The surface this binder covers is built mostly from helices, with a short stretch of loop alongside, and it mixes nonpolar side chains with polar and positively charged ones. It belongs to the phosphocarrier protein HPr from Bacillota.

Target sequence: MIKKELKITNDMGLHARPAAIFIQHANKYKSNILISKENSTVNAKSIMGVMALSVGNGDEIVLKADGEDEKEAMDDLMNLLEEGLAKLS

The starting design, a 90-residue minibinder: SDAAERANEALNDAQADIVEGGGLGREPPGFEEAEKKMRRLLRALRRAIAEIEDEETREQQERLADQWEAFIDVMREEYEKKLAAEEANQ

The predicted pose of the binder on its target:
Amino acid sequence: MIKKELKITNDMGLHARPAAIFIQHANKYKSNILISKENSTVNAKSIMGVMALSVGNGDEIVLKADGEDEKEAMDDLMNLLEEGLAKLS
Amino acid sequence: SDAAERANEALNDAQADIVEGGGLGREPPGFEEAEKKMRRLLRALRRAIAEIEDEETREQQERLADQWEAFIDVMREEYEKKLAAEEANQ
């Protein structure tokens, strides 16, 4: 199980299109993937769950990946959150 | 309210098919069949949302419906990229 913390520092956050892309990337992996903000933890593969978190600029989140491909999943999702979402515009 | 919850659950259950259909396997349901099903479910969701009286709840559900639509659109874009890449390799 891998756990990483990230502060969202761009204006994008995880709304509409960025959320869809994040979920699409998460669904590529067999690992169980959880994303947390404050007291809420949701399945990162679920659009309903991710939307409920309402992640925005300045929010701190925690990703957890647990499975045979947990390292690949974590690397992909962390790169996406740190850099890839800014390229969607 | 109950209709919107059922539509969201149906969408959540169906999302796996559209993710797997984005692969290049040709067995049904393929991507286009999965997309058609999800867009039909999305229309049912939006109709159910229109019946919600509580404005805050209705607005929350509209945001979720917009996210479902964006998800389907992203999956369509990824599918088209894979098809284009395959054609370039033939």

Every structure and outcome here comes from computer prediction, not from an assay. Each variant is made from, and compared with, the best design so far, called the parent.

## Variant 1: E78->K

Is the E78->K variant expected to keep, gain or lose binding to HPr?

Result: It is expected to lose binding. The change reverses a charge on binder helix 3. Neither design can be placed reliably on the target, so no contact explains the loss, and the starting design remains the parent.

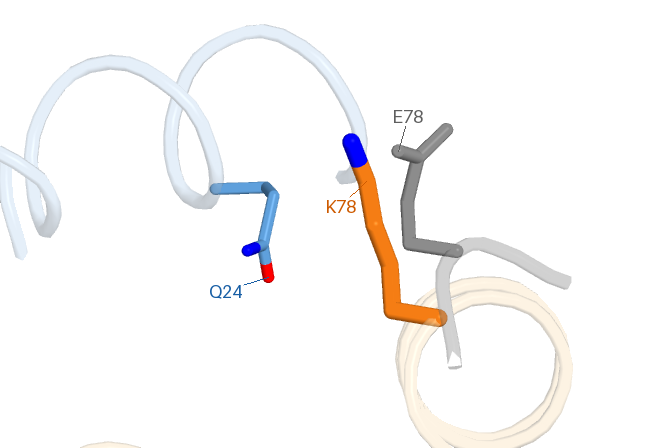
E78->K near target Q24, with the old side chain in gray, the new one in orange and the target in blue. The close-ups each come from a single predicted structure, whose polar contacts are dashed; the text goes by what most predictions agree on, which may be fewer bonds.

## Variant 2: V74->G

Is V74->G favourable or unfavourable for predicted binding?

Result: Unfavourable, in the prediction. Glycine removes a nonpolar side chain from binder helix 3 and tends to destabilise helices. Either effect could matter, but the binder's placement is uncertain before and after. V74 stays.

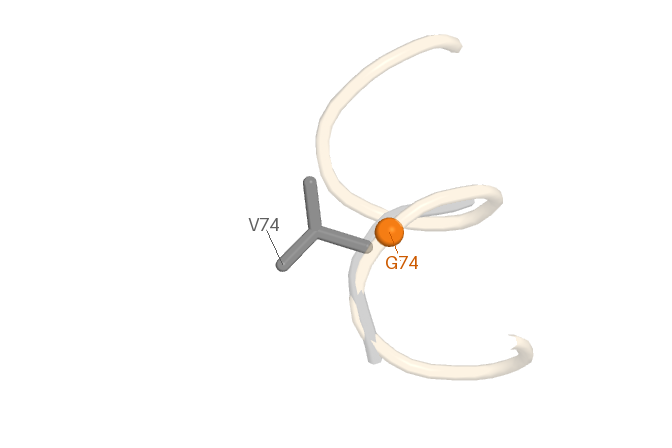
V74->G, with the old binder laid onto the new pose and no target residue near enough to draw.

## Variant 3: N8->D and V74->G

Does pairing N8->D with V74->G undermine the parent's predicted binding?

Result: Yes, the pair is predicted to undermine it. Aspartate adds a negative charge to binder helix 1, and there is no dependable pose to inspect. Since the glycine is unfavourable alone, the aspartate's own effect is unknown. Both changes are dropped.

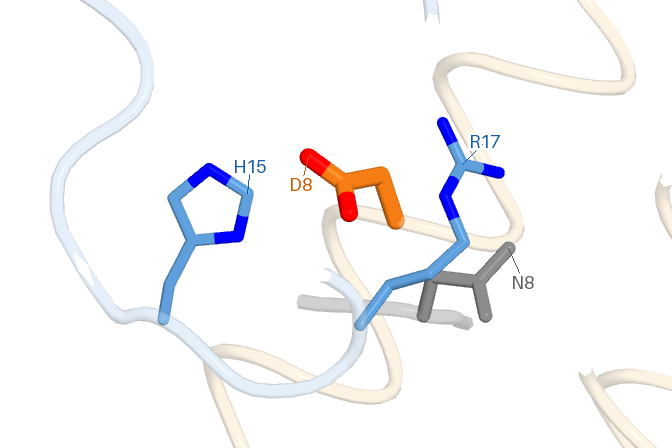
N8->D with target H15 and R17, the old binder laid onto the new pose.

## Variant 4: Q67->E

With Q67->E, is modelled binding tightened or loosened?

Result: Seemingly neither. This change on binder helix 3 trades an amide for an acid of much the same size. With neither complex well defined, it says little about what the position prefers, and the parent keeps Q67.

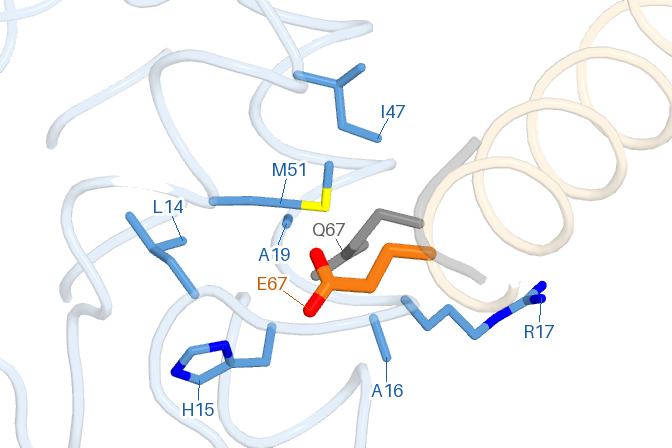
Q67->E among target L14, H15, A16, R17, A19, I47 and M51.

## Variant 5: R63->V

Does R63->V give better predicted affinity than the parent has?

Result: No, predicted affinity is about equal. A long, positive side chain on binder helix 3 becomes short and nonpolar, but neither has contacts that can be trusted. The change is not kept.

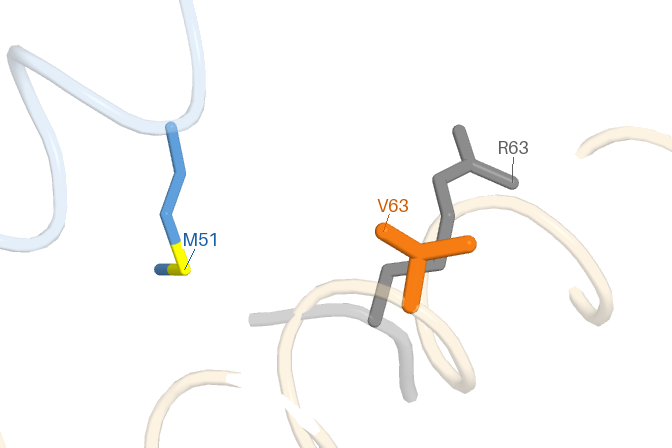
R63->V shown with target M51.

## Variant 6: F71->R

Should we expect F71->R to keep, gain or lose binding?

Result: A loss is predicted. An aromatic ring on binder helix 3 gives way to a flexible, charged side chain. Losing nonpolar surface may be the cost, though both poses are too uncertain to show it. F71 stays.

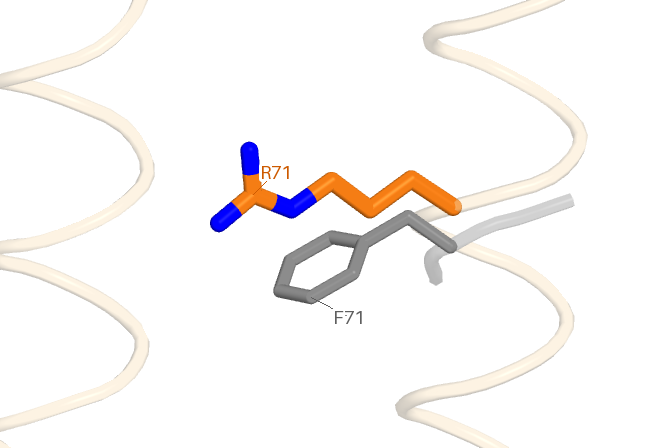
F71->R, with the old binder overlaid on the new pose and no target residue within drawing distance.

## Variant 7: V19->Q

Does the prediction find V19->Q favourable or unfavourable?

Result: Favourable for predicted binding. The binder now takes a well-defined position, with Q19 on helix 1 resting against target N27. An amide plausibly suits this polar neighbour, although the valine's contacts in the parent are unknown. This variant becomes the parent.

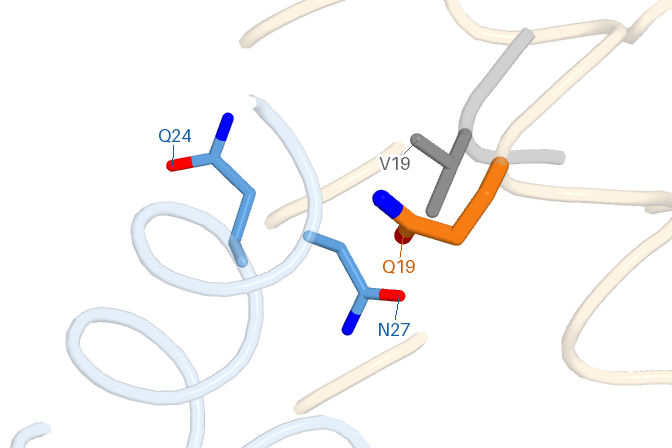
V19->Q beside target Q24 and N27.

## Variant 8: F71->Y

Does F71->Y undermine what the parent already does well?

Result: No, it is predicted to build on it. Binder F71 touches only target I47, whereas tyrosine keeps that contact and also meets target A20, I23 and Q24. Further along helix 3, binder E78 comes up against target Q24 too.

Unlike the arginine tried earlier, tyrosine preserves the ring, and its hydroxyl may suit a spot where nonpolar surface borders a glutamine. Y71 is carried forward.

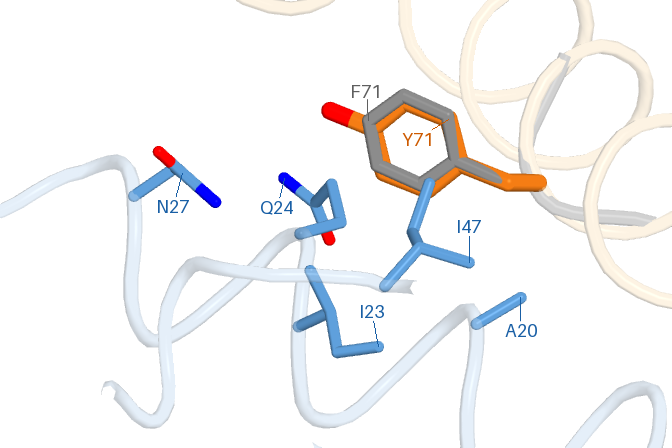
F71->Y with target A20, I23, Q24, N27 and I47.

## Variant 9: N12->E and Q60->Y

With N12->E and Q60->Y together, is predicted binding tightened or loosened?

Result: Tightened, by the look of the model. On helix 1, binder N12 lies against target M48. The longer glutamate does the same and adds a hydrogen bond to S46 in the target's loop. On helix 3, binder Q60 has no lasting target contact, while tyrosine just grazes target M48, M51 and A52.

A carboxylate is a good partner for a serine hydroxyl, but neither change is tested alone, so neither can take the credit. Both enter the parent.

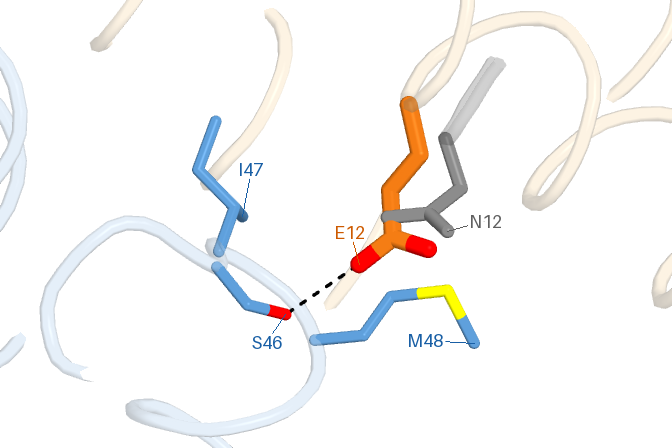
N12->E next to target S46, I47 and M48.

## Variant 10: E12->W

Does E12->W improve on the parent's predicted affinity?

Result: No, predicted affinity is far poorer. Binder E12 hydrogen-bonds to target S46 and leans on target M48. With tryptophan, the binder no longer has a reliable placement at all. The bulky ring probably fits badly beside the loop, and it cannot accept a hydrogen bond as a carboxylate does. E12 stays.

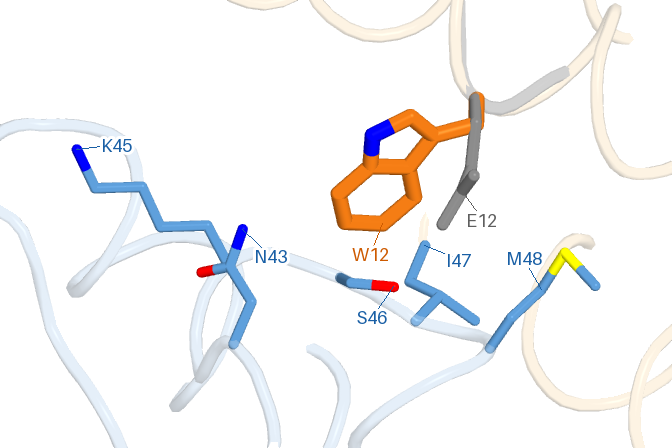
E12->W laid onto the earlier design's pose, with target N43, K45, S46, I47 and M48.

## Variant 11: Q67->V

Is Q67->V likely to keep, gain or lose binding?

Result: It is predicted to gain binding. Binder Q67 hydrogen-bonds to the backbone of target A16 and sits against target A16, I47 and M51. Valine gives up the bond, keeps those neighbours and adds target A19. Elsewhere, binder Q15 loses contact with target I47, and binder V74 with target A20.

The side chains that valine touches are all nonpolar, so a compact hydrophobic fit seems to outweigh those losses. That is consistent with glutamate bringing no gain here. V67 joins the parent.

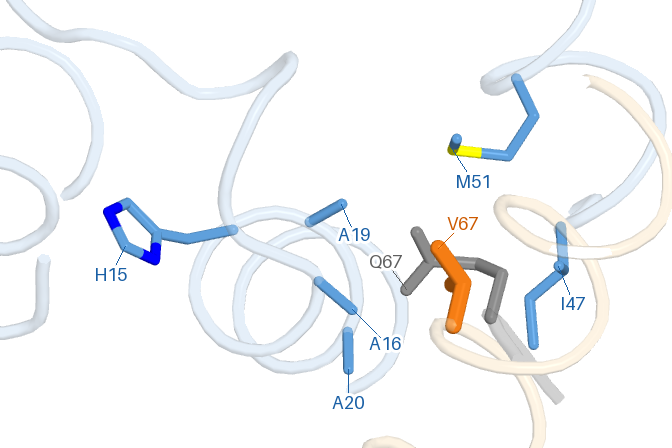
Q67->V among target H15, A16, A19, A20, I47 and M51.

## Variant 12: V74->Q

Is V74->Q favourable or unfavourable for modelled binding?

Result: Strongly unfavourable, as modelled. Binder V74 nestles against target R17, I21 and Q24. Glutamine keeps the last two but loses R17, and on helix 1, binder Q15 loses its hydrogen bond to the backbone of target K45. Taken with the glycine result, this suggests the position needs a nonpolar side chain with some bulk. The parent keeps V74.

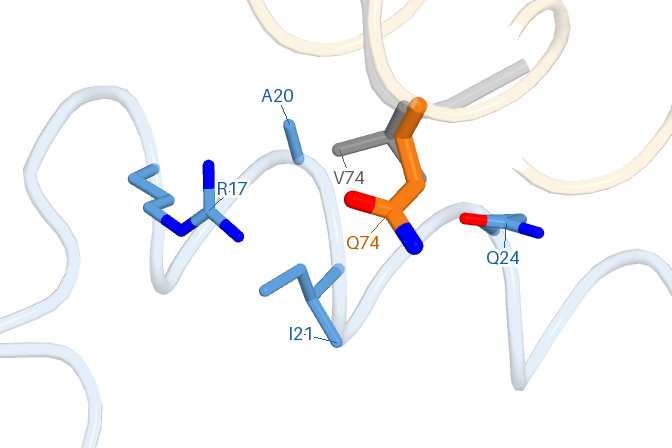
V74->Q with target R17, A20, I21 and Q24.

## Variant 13: Q19->V

Does Q19->V, which restores the starting residue, undermine the parent?

Result: No, predicted binding keeps pace. Either residue at binder position 19 touches target N27. Glutamine helps in the starting design but looks dispensable now, perhaps because the later changes hold the binder in place without it. With no gain from reverting, Q19 stays.

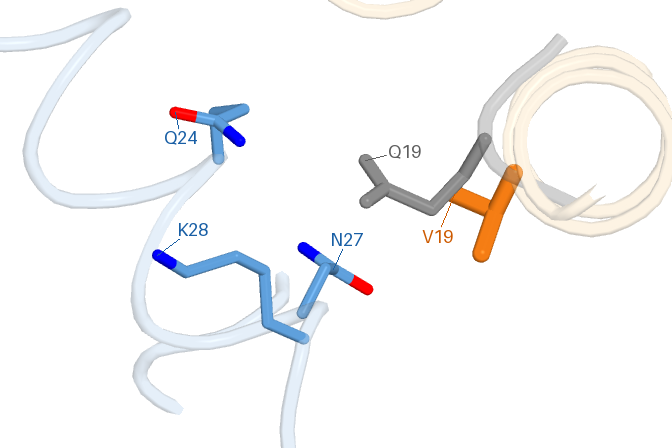
Q19->V near target Q24, N27 and K28.

## Variant 14: N8->M

Does N8->M tighten or loosen predicted binding?

Result: It is predicted to loosen it. Asparagine and methionine both contact target M48, but binder E12, one helical turn away, loses its hydrogen bond to target S46. Although methionine looks like a natural partner for another methionine, its extra length may disturb that neighbouring bond. N8 is retained.

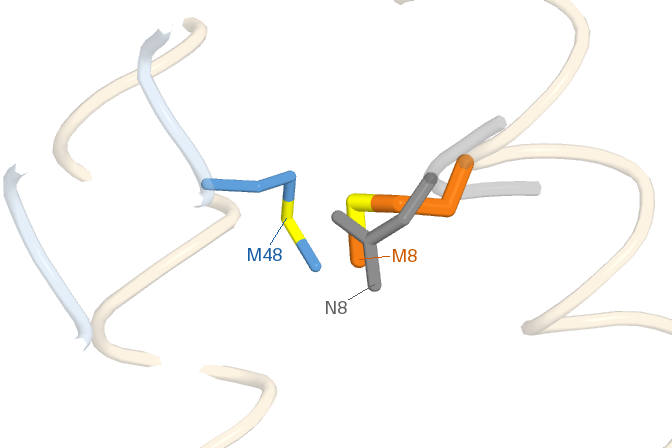
N8->M beside target M48.

## Variant 15: V74->I

Does V74->I give better computed affinity than the parent has?

Result: No, computed affinity is about equal. Isoleucine keeps valine's contacts with target R17, I21 and Q24 and adds target A20, which binder V67 now reaches as well. The site appears to accept either branched nonpolar residue, with no clear reward for the extra contact. V74 stays.

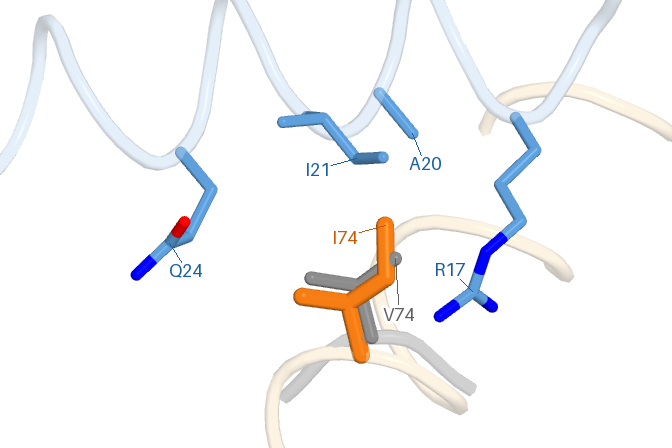
V74->I with target R17, A20, I21 and Q24.

## Variant 16: Q19->L and E77->Q

Is a variant with Q19->L and E77->Q expected to keep, gain or lose binding?

Result: It is expected to lose binding. Leucine at binder position 19 touches target N27, as glutamine does. On helix 3, the salt bridge from binder E77 to target R17 becomes a hydrogen bond from an uncharged amide. Binder A70 also loses contact with target A16, and binder V74 with target I21.

The missing charge pair is a plausible cause, given that position 19 tolerates valine, but neither change is isolated. Both are dropped.

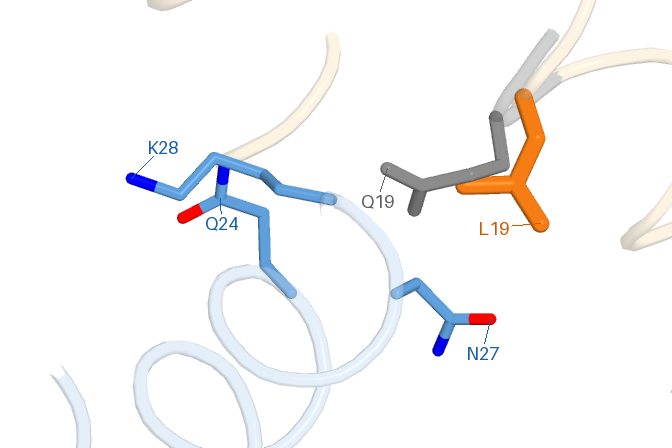
Q19->L near target Q24, N27 and K28.

## Variant 17: E78->M

Is E78->M favourable or unfavourable for predicted binding?

Result: Neither; the prediction looks neutral. Binder E78 only brushes target Q24, and methionine sits against it more fully. Binder Q15 regains target I47 while binder V74 loses target I21, so the shifts may cancel. The negative charge seems unnecessary here, even though lysine fares worse in the starting design. E78 stays.

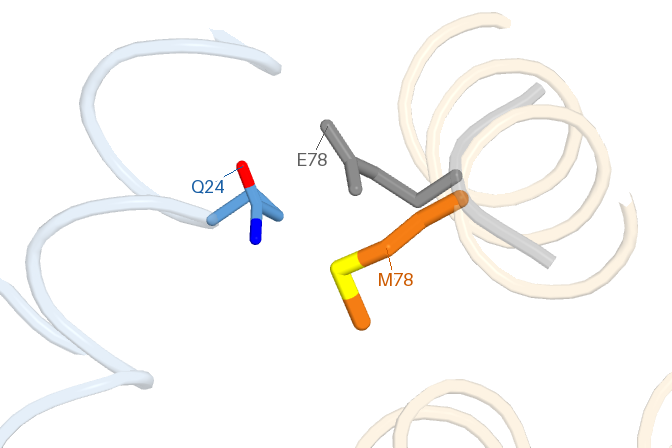
E78->M beside target Q24.

## Variant 18: W68->I

Does W68->I undermine what the parent does well against HPr?

Result: Yes, it is predicted to undermine it. Both residues contact target I47 from binder helix 3, and the variant even adds contacts from binder Q15 to target I47 and from binder Y71 to target A20. These contacts do not explain the loss. The large ring may cover more surface or support the binder's own fold. W68 is kept.

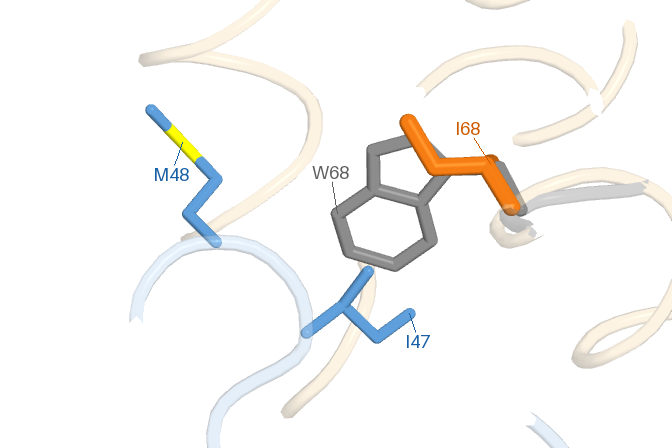
W68->I with target I47 and M48.

## What HPr wants from a binder

The best design overall is variant 11, whose predicted binding ranks far above that of the start and whose interface is modelled with confidence. It carries N12->E, V19->Q, Q60->Y, Q67->V and F71->Y.

Its sequence: SDAAERANEALEDAQADIQEGGGLGREPPGFEEAEKKMRRLLRALRRAIAEIEDEETREYQERLADVWEAYIDVMREEYEKKLAAEEANQ

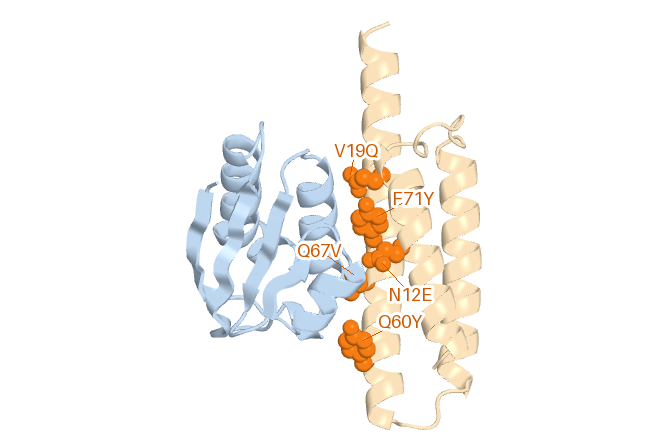
The whole final complex, with the target pale blue, the binder pale orange and the side chains that differ from the start as orange spheres.

The predictions favour a largely nonpolar face on binder helix 3. A compact hydrophobic residue at binder position 67 fits among target A16, A19, I47 and M51. Nearby, binder L64 covers target M48 and M51, and binder A70 meets target A16 and R17. Aromatic rings are preferred at binder positions 68 and 71: tryptophan against target I47, and tyrosine across target I23, Q24 and I47. Binder position 74 does best with valine or isoleucine against target R17, I21 and Q24, the last of which also touches binder M75.

Around this core, the favoured design makes polar contacts. Binder E12 hydrogen-bonds to target S46, binder Q15 bonds to the backbone of target K45, and binder E77 forms a salt bridge with target R17. Beside target M48, binder position 8 prefers asparagine to methionine. Binder positions 19 and 78 allow some freedom once the rest is in place.

The predictions argue against tryptophan at binder position 12, isoleucine at 68, arginine at 71, glycine or glutamine at 74 and lysine at 78. Less certainly, they also argue against removing the negative charge at binder position 77.